The starting design is a 76-residue minibinder that lies against an ArsR family transcriptional regulator from Pseudomonadota. Every structure and every effect on binding described here comes from computation, not from experiment.

Target sequence: MDGVLQYLRSHGQGFDTEIAAAIGMPIEKVRRQLADLSADGDVLVCRSIQFKEGQPVEAMLCRVSGYIPPASPGRKPKR

Starting binder sequence: NNLDEADFEIIDFDDGIKVGAKDTEEVIRFIESKVLFLFEEIIKENKKVKKIVVRVKFVDDDGEEYEFEFVWERPN

In silico complex, binder last:
Amino acid sequence: MDGVLQYLRSHGQGFDTEIAAAIGMPIEKVRRQLADLSADGDVLVCRSIQFKEGQPVEAMLCRVSGYIPPASPGRKPKR
Amino acid sequence: NNLDEADFEIIDFDDGIKVGAKDTEEVIRFIESKVLFLFEEIIKENKKVKKIVVRVKFVDDDGEEYEFEFVWERPN
């Protein structure tokens, strides 16, 4: 089941922690799926680090690569 | 001496790009969305880039400081 990708398409973007809570998937499994999706180019994933009192708090921030490449039989003309 | 590939960029957001949001959470969500958009643009325009770091620092109306770092690395 690819609930991670479905979540991101519905919400636009999200954190790994939010995805895990929303779809009831263990966080480690979410992170593994995000890594696979990122490697396949389906999702853009980055590390988001917030510094609170000098302490880094890290999560994975991600979004579907929401840019559908044109189906281009040559070069797509400009508008 | 290791090779210093020009394979990453550091982009500092230091105020001046906010859109008048009054709520710190709204500002942070805006920043997150903008960083993701910026990463996607840079990656598409620069196929040799391997890592991008975006640092954001701002102070809200209460004087509270916020510091973020967003790191993208090319898979593999």

Target residues are always marked as such; all others belong to the binder. The binder's third strand pairs with a target strand, with backbone hydrogen bonds from Glu67, Glu69 and Val71 to target Phe51, Ile49 and Arg47, respectively, while Phe70 rests on target Ser48 and Leu61. From the first helix, Leu36 nestles among target Gln13, Leu44, Leu61 and Arg63, Ser33 hydrogen-bonds to target Gln13, and Glu40 forms a salt bridge with target Arg63. This design is the first baseline, meaning the best so far, on which each candidate is built.

The first candidate carries p.Glu32Ala, p.Glu40Ala, p.Lys44Thr and p.Glu69Gly, and its predicted affinity marks a decline from the baseline. Ala40 cannot form the salt bridge, and Ala32 no longer reaches target Phe15. Gly69 preserves the strand pairing but has no side chain to lay against target Ile49. Any of these losses could contribute, and the baseline stands.

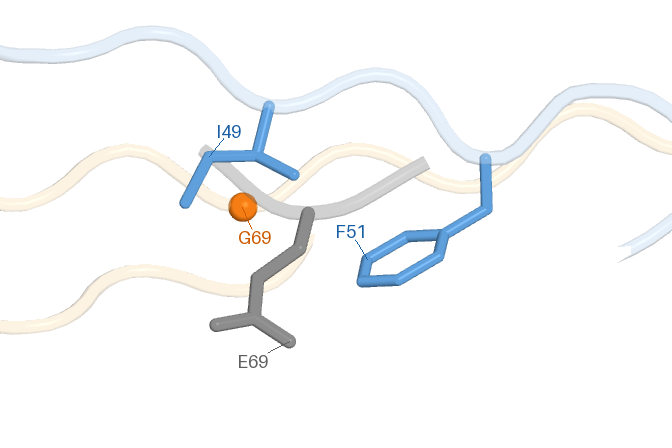
Close-up of p.Glu69Gly with target Ile49 and Phe51, with the old side chain gray, the new one orange and target residues blue. The close-ups each come from a single predicted structure, whose polar contacts are dashed; the description keeps to bonds found in a majority of the models.

For the p.Ser33Asn, p.Phe39Trp, p.Glu69Ile and p.Val71Asp candidate, modelled affinity falls sharply. Asn33 touches target Pro69 but gives up the hydrogen bond to target Gln13, and the bulkier Trp39 stays on target Cys46. Asp71 gains a salt bridge with target Arg47, yet aspartate generally suits strands poorly, which may offset that gain. Nothing is kept.

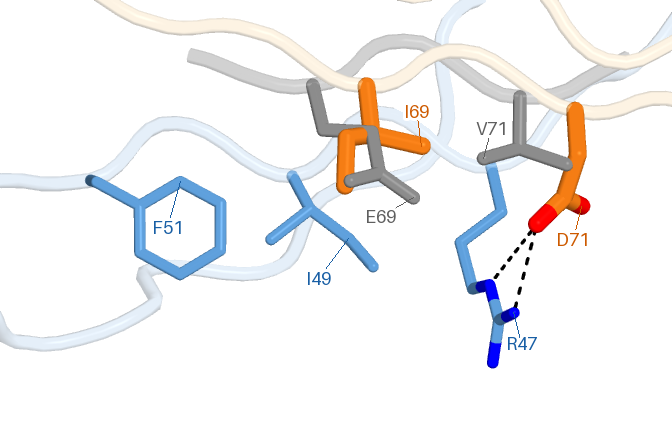
The replacements p.Glu69Ile and p.Val71Asp beside target Arg47, Ile49 and Phe51.

With p.Gly16Pro, p.Ser33Thr and p.Val71Ile, the affinity prediction reads essentially flat. Thr33 retains the bond to target Gln13 and reaches target Pro69, while Ile71 leans on target Arg47. Contacts lost elsewhere, from Leu36 to target Leu44 and Glu69 to target Ile49, may cancel these additions. The baseline is unchanged.

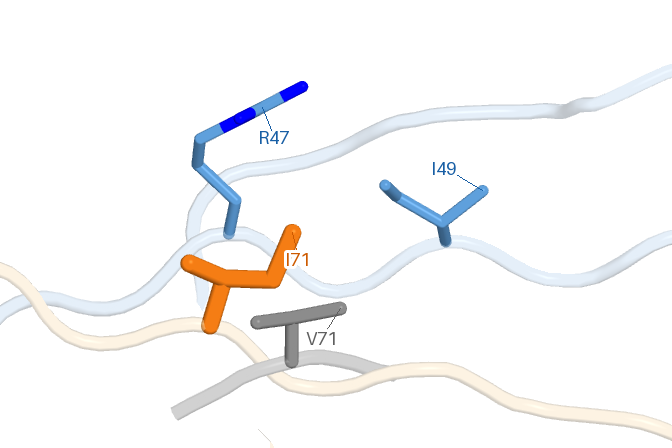
The replacement p.Val71Ile beside target Arg47 and Ile49.

The binder carrying p.Glu32Asp, p.Phe37Thr, p.Phe70Tyr and p.Val71Ile is predicted to outperform the baseline in binding the target. Where Phe37 only grazed target Arg63, the small, polar Thr37 hydrogen-bonds to it, and Ser33 gains a backbone bond to the same arginine. Ile71 again leans on target Arg47, while Asp32 and Tyr70 keep their predecessors' partners. The added bonds are a plausible cause, though no replacement is isolated. All four carry forward.

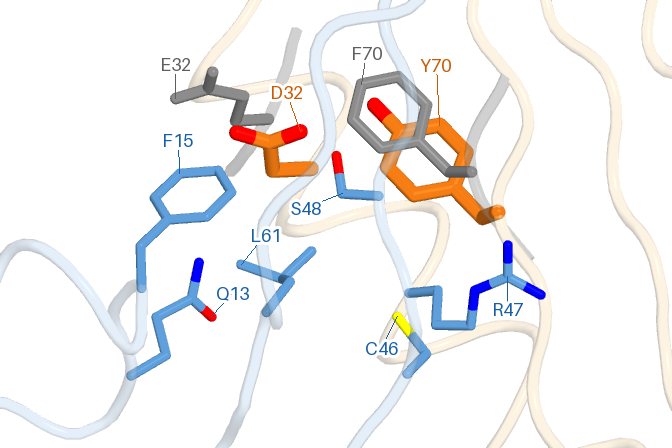
The replacements p.Phe70Tyr and p.Glu32Asp with target Phe15, Ser48 and Leu61.

In this model, p.Glu26Val, p.Phe30Met, p.Leu36Phe and p.Tyr70Gly appear to leave the binder far worse at binding. It cannot be placed reliably, so its contacts are unknown. Glycine removes the ring that covered target Ser48 and Leu61, and phenylalanine may crowd the space that Leu36 filled. The candidate is dropped.

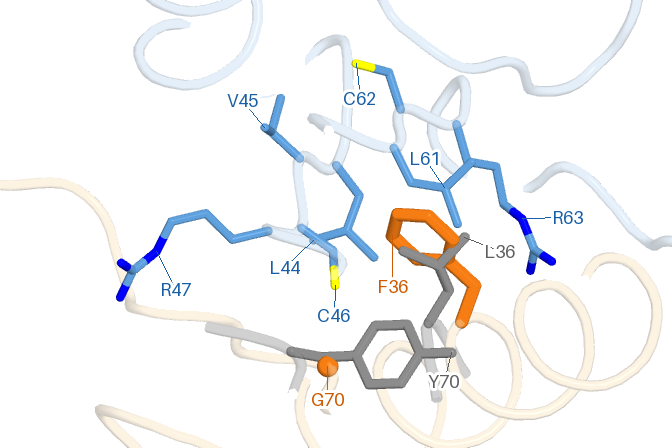
The replacements p.Leu36Phe and p.Tyr70Gly with target Leu44, Cys46, Leu61 and Arg63.

Our model suggests that p.Phe30Pro, p.Glu40Leu and p.Tyr70Glu severely hinder recognition of the target. No trustworthy complex emerges, leaving only chemical inference. Proline can disrupt the helix, leucine cannot pair with the charge of target Arg63, and glutamate puts a charge where a ring met hydrophobic target Leu61. The baseline holds.

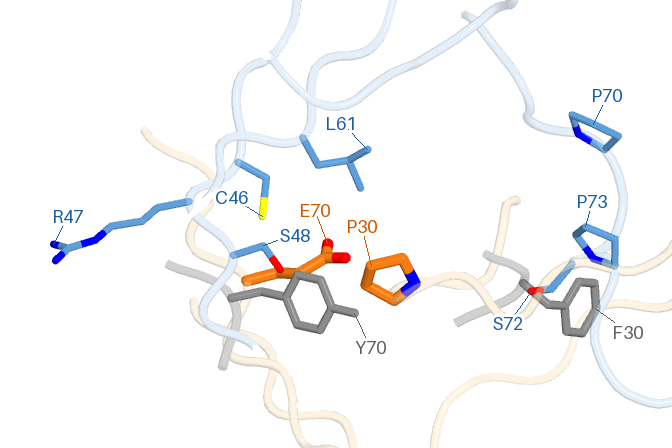
The replacements p.Tyr70Glu and p.Phe30Pro with target Ser48, Leu61, Ser72 and Pro73.

Combining p.Glu26Pro, p.Leu36Arg, p.Glu69Leu and p.Pro75Leu brings a steep decline in predicted affinity. The binder's placement is again uncertain. Arg36 would bring positive charge into a partly hydrophobic site beside target Arg63, a likely liability, although the proline in the helix and the loss of Pro75 from target Ser38 and Ala39 may also matter. None is retained.

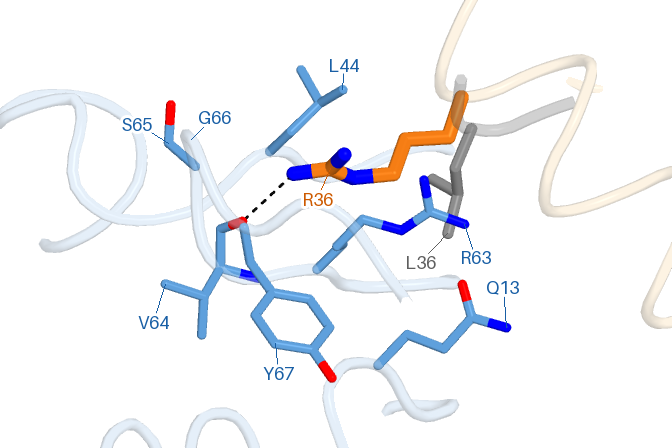
The replacement p.Leu36Arg with target Gln13, Leu44 and Arg63.

For the p.Phe30Tyr, p.Ile71Ser and p.Asn76Phe candidate, computed affinity falls. Ser71 keeps its backbone bond to target Arg47 but loses isoleucine's side-chain contact, and Pro75 comes away from target Ser38. Tyr30 adds a contact with target Arg75, which apparently does not compensate. The baseline remains.

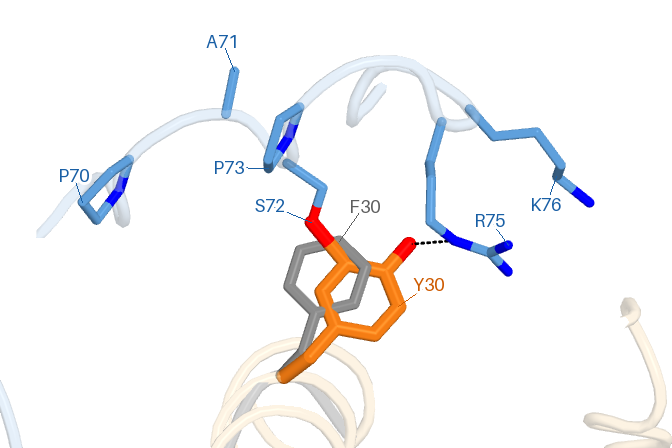
The replacement p.Phe30Tyr near target Ser72, Pro73 and Arg75.

With p.Glu26Asp, p.Leu36Asn, p.Glu40Trp and p.Asn76Gln, the affinity prediction points far down. The binder shifts on the target, and the polar Asn36 loses touch with target Gln13 and Leu44. Trp40 reaches target Leu44 but forfeits the salt bridge to target Arg63, which also loses its backbone bond with Ser33. A disturbed helix contact is the likely explanation, and the candidate is discarded.

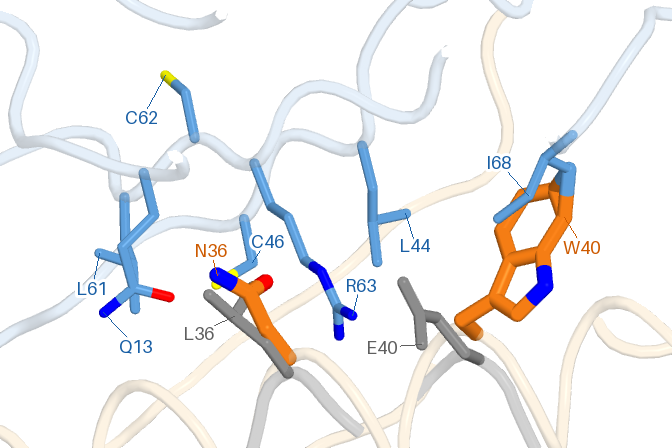
The replacements p.Leu36Asn and p.Glu40Trp with target Leu44, Leu61 and Arg63, the old binder overlaid on the new pose.

The binder carrying p.Arg29Leu, p.Phe30Met, p.Asp32Asn and p.Glu69Lys is expected to bind about as well as the baseline. Leu29 gives up a salt bridge with target Glu18, Met30 only brushes target Ser72, and Asn32 leaves target Phe15, while Lys69 gains contact with target Ile49. Either the lost contacts matter little or the gain balances them. The baseline stays.

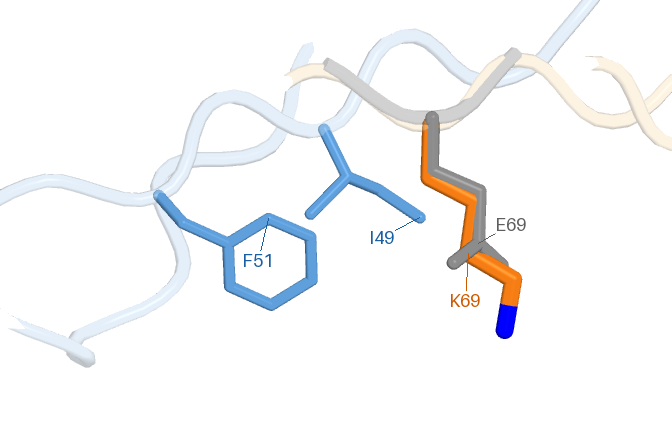
The replacement p.Glu69Lys beside target Ile49 and Phe51.

In this model, p.Asp15Leu, p.Phe30Trp, p.Glu67Lys and p.Phe68Leu appear to make the binder better at binding. Phe30 rested on target Ser72, whereas the broader Trp30 lies against target Pro73 and Arg75. Lys67 and Leu68 preserve the strand contacts with target Phe51 and Gln50, and Leu15, in a loop, has no lasting partner. Tryptophan makes the most visible difference but cannot be credited alone. This candidate becomes the baseline.

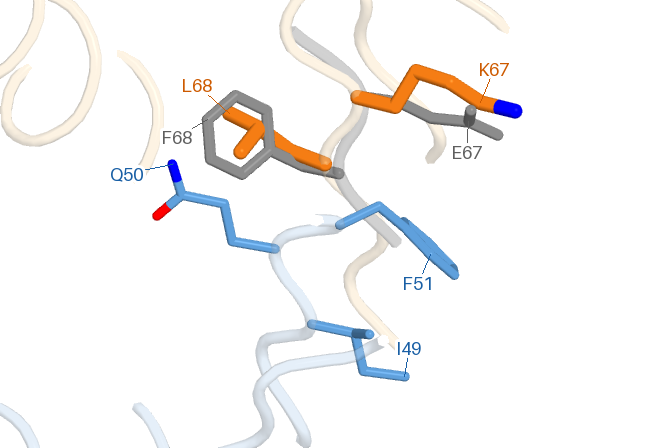
The replacements p.Glu67Lys and p.Phe68Leu along target Ile49, Gln50 and Phe51.

Our model suggests that p.Leu36Phe, p.Ile43Glu and p.Tyr70Ala greatly hinder recognition. Phe36 leaves target Gln13 and spreads onto target Val45, Cys46 and Cys62, but Ala70 scarcely reaches the surface that tyrosine covered. Trp72 also parts from target Leu44, and Asp32 from target Phe15. Wider contact at one position evidently need not mean a better overall fit. Nothing carries forward.

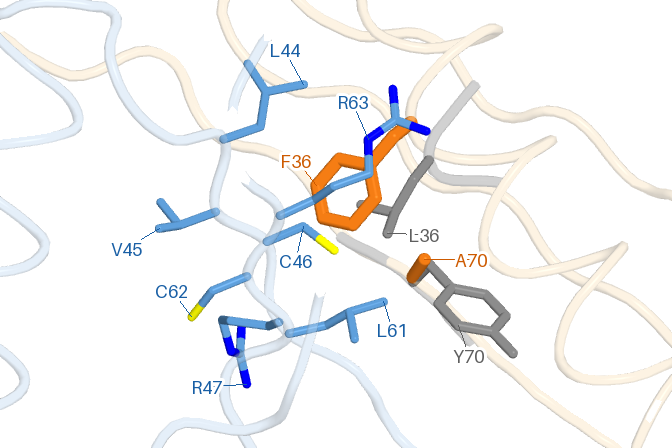
The replacements p.Leu36Phe and p.Tyr70Ala with target Leu44, Val45, Cys46 and Leu61.

Together, p.Trp30Gln, p.Thr37Trp and p.Ile71Leu give a decline in predicted affinity. The binder shifts, Gln30 lets go of target Pro73 and Arg75, and Trp37 loses threonine's hydrogen bond to target Arg63. Leu71 maintains the contacts with target Arg47, so the helix replacements seem the likelier cause. The baseline is retained.

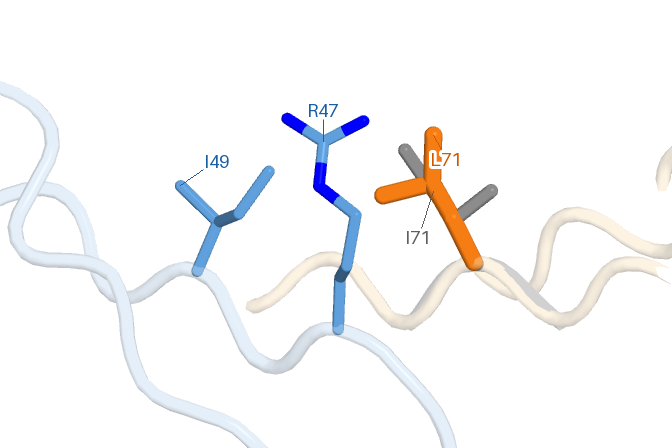
The replacement p.Ile71Leu beside target Arg47 and Ile49, the old binder overlaid on the new pose.

For the p.Trp30Tyr, p.Asp32Asn, p.Gly63Asn and p.Glu65Ile candidate, modelled affinity falls. Tyr30 touches target Ser72 in place of target Pro73 and Arg75, Asn32 loses target Phe15, and the salt bridge from Arg29 to target Glu18 disappears. Similar losses at positions 29 and 32 were tolerated earlier, and positions 63 and 65 have no lasting target partner, so the cause is unclear. The candidate is set aside.

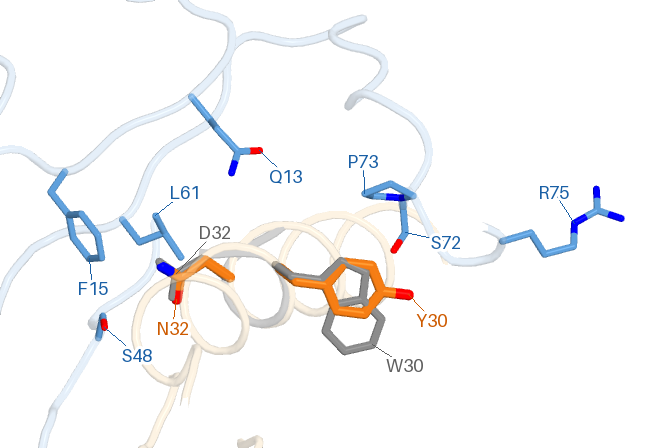
The replacements p.Asp32Asn and p.Trp30Tyr with target Phe15, Leu61, Ser72 and Pro73.

With p.Thr24Val, p.Ser33Thr and p.Glu69Ile, the affinity prediction points up. Ile69 keeps the strand pairing and adds hydrophobic contact with target Ile49 and Phe51. Thr33 preserves serine's hydrogen bonds and also touches target Pro69, while Val24 stays off the interface. Elsewhere, Trp30 trades target Pro73 for a hydrogen bond to target Ser72, and Phe39 takes over target Leu44 from Leu36. The added packing plausibly helps, though Thr33 and Ile69 each appeared earlier without an overall gain, so context seems to matter. All three enter the baseline.

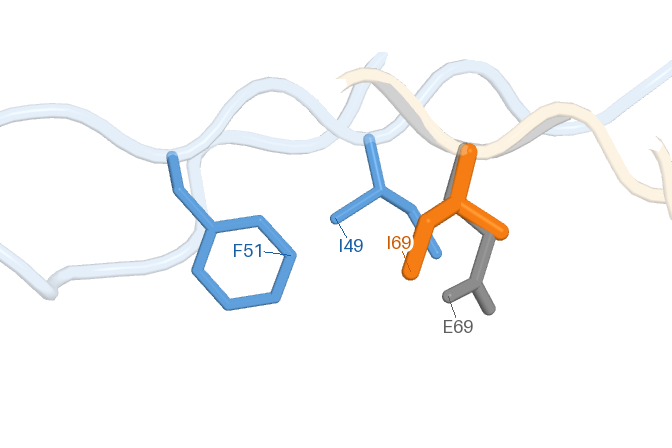
The replacement p.Glu69Ile beside target Ile49 and Phe51.

The binder carrying p.Leu36Val, p.Glu40Asp and p.Ile69Pro is predicted to bind less well than the baseline. The shorter Val36 misses target Gln13, and Asp40 loses the salt bridge to target Arg63 despite keeping its charge. Pro69 has no backbone amide hydrogen to donate, and the pairing with target Ile49 goes, along with that of Lys67 with target Phe51. Both reach and strand geometry probably suffer, and none is kept.

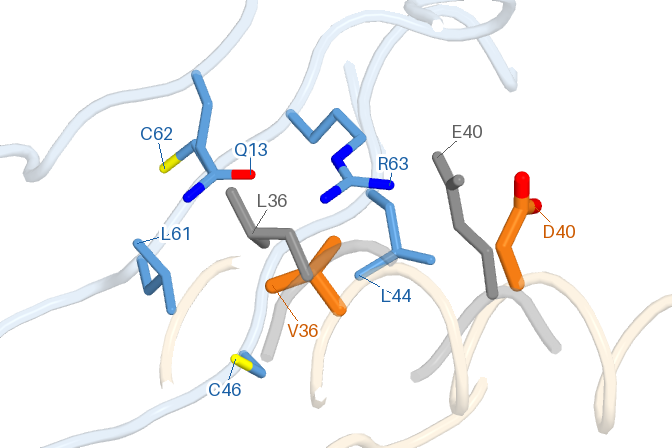
The replacements p.Leu36Val and p.Glu40Asp with target Gln13, Leu44, Leu61 and Arg63.

In this model, p.Leu68Gln, p.Trp72Arg and p.Pro75Leu appear to leave binding much weaker. Gln68 and Arg72 still meet target Gln50 and Leu44, respectively, but a charged side chain is probably a poor substitute for a ring against leucine. Leu75 abandons target Ser38 and Ala39, and Trp30 loses its bond to target Ser72. The baseline stands.

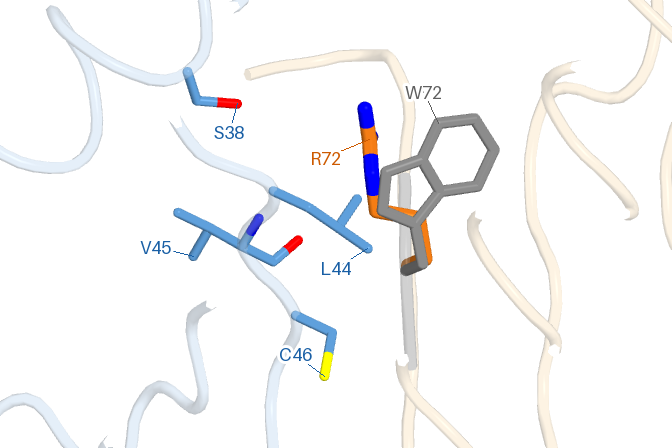
The replacement p.Trp72Arg with target Ser38, Leu44, Val45 and Cys46.

Our model suggests that p.Thr33Pro, p.Ile69Met and p.Pro75Phe hinder recognition. Pro33 loses the hydrogen bond to target Gln13 and may strain the helix, while Phe75 leaves target Ala39 and only skims target Ser38. Met69 retains isoleucine's partners, making it the less likely cause. The candidate is dropped.

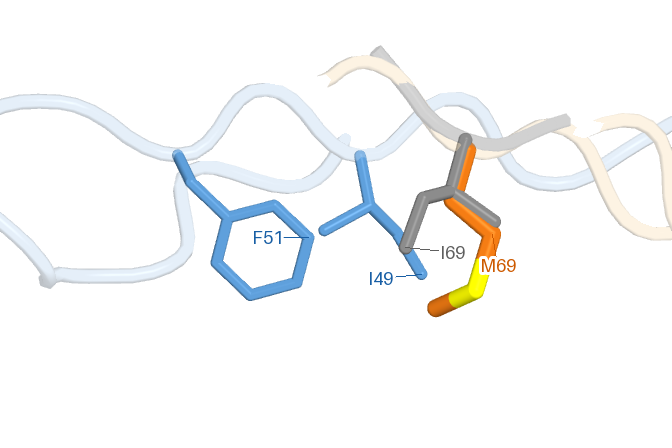
The replacement p.Ile69Met beside target Ile49 and Phe51.

Combining p.Trp30Tyr, p.Lys67Gly and p.Asn76Gln gives no clear departure from the baseline in predicted affinity. Tyr30 keeps the hydrogen bond to target Ser72 and also touches target Pro73. Gly67 loses side-chain contact with target Phe51 but preserves the backbone bond, which may be the more important part. Gln76 gives up only a faint contact with target Ala39. The baseline is unchanged.

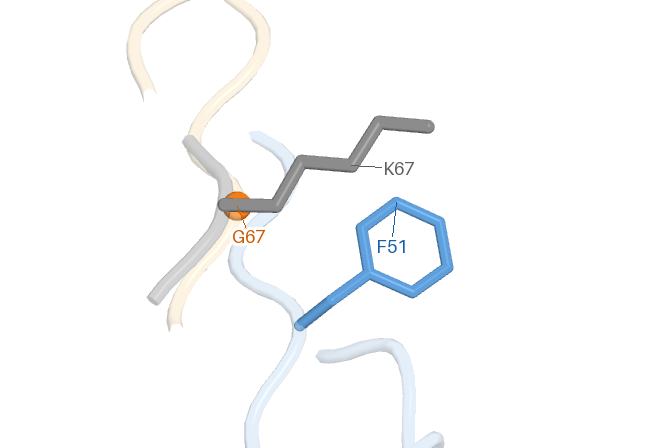
The replacement p.Lys67Gly beside target Phe51.

The best design overall therefore carries p.Asp15Leu, p.Thr24Val, p.Phe30Trp, p.Glu32Asp, p.Ser33Thr, p.Phe37Thr, p.Glu67Lys, p.Phe68Leu, p.Glu69Ile, p.Phe70Tyr and p.Val71Ile. It is predicted to bind far better than the starting design, with a confidently modelled interface.

Final binder sequence: NNLDEADFEIIDFDLGIKVGAKDVEEVIRWIDTKVLTLFEEIIKENKKVKKIVVRVKFVDDDGEEYKLIYIWERPN

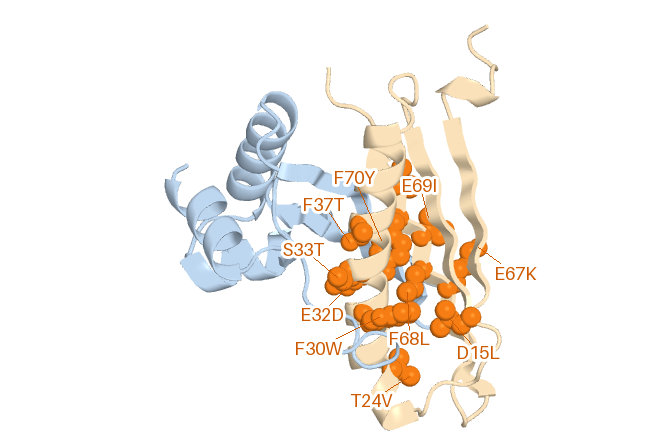
The whole final complex, with the target pale blue, the binder pale orange and side chains that differ from the start as orange spheres.

The predictions favor a binder that pairs a strand with target Arg47 through Phe51 and lays a helix across target Gln13, Leu61 and Arg63. Because the replacements came in groups, preferences at single positions remain inferences. On the strand, they favor an intact pairing backbone at 67, 69 and 71, branched hydrophobic side chains such as isoleucine at 69 and 71, and aromatic rings at 70 and 72 against target Leu61 and Leu44. Just beyond, proline at 75 suits target Ser38 and Ala39.

On the helix, the predictions favor leucine at 36 and a glutamate at 40, long enough to reach target Arg63. Threonines at 33 and 37 supply hydrogen bonds to target Gln13 and Arg63, and an aromatic residue at 30, tryptophan or in some settings tyrosine, meets the loop around target Ser72. They disfavor shrinking or charging position 70, changing the size or polarity of Leu36, giving up the Glu40 salt bridge, placing small polar residues at 71, and introducing proline into the contacting helix or the paired strand.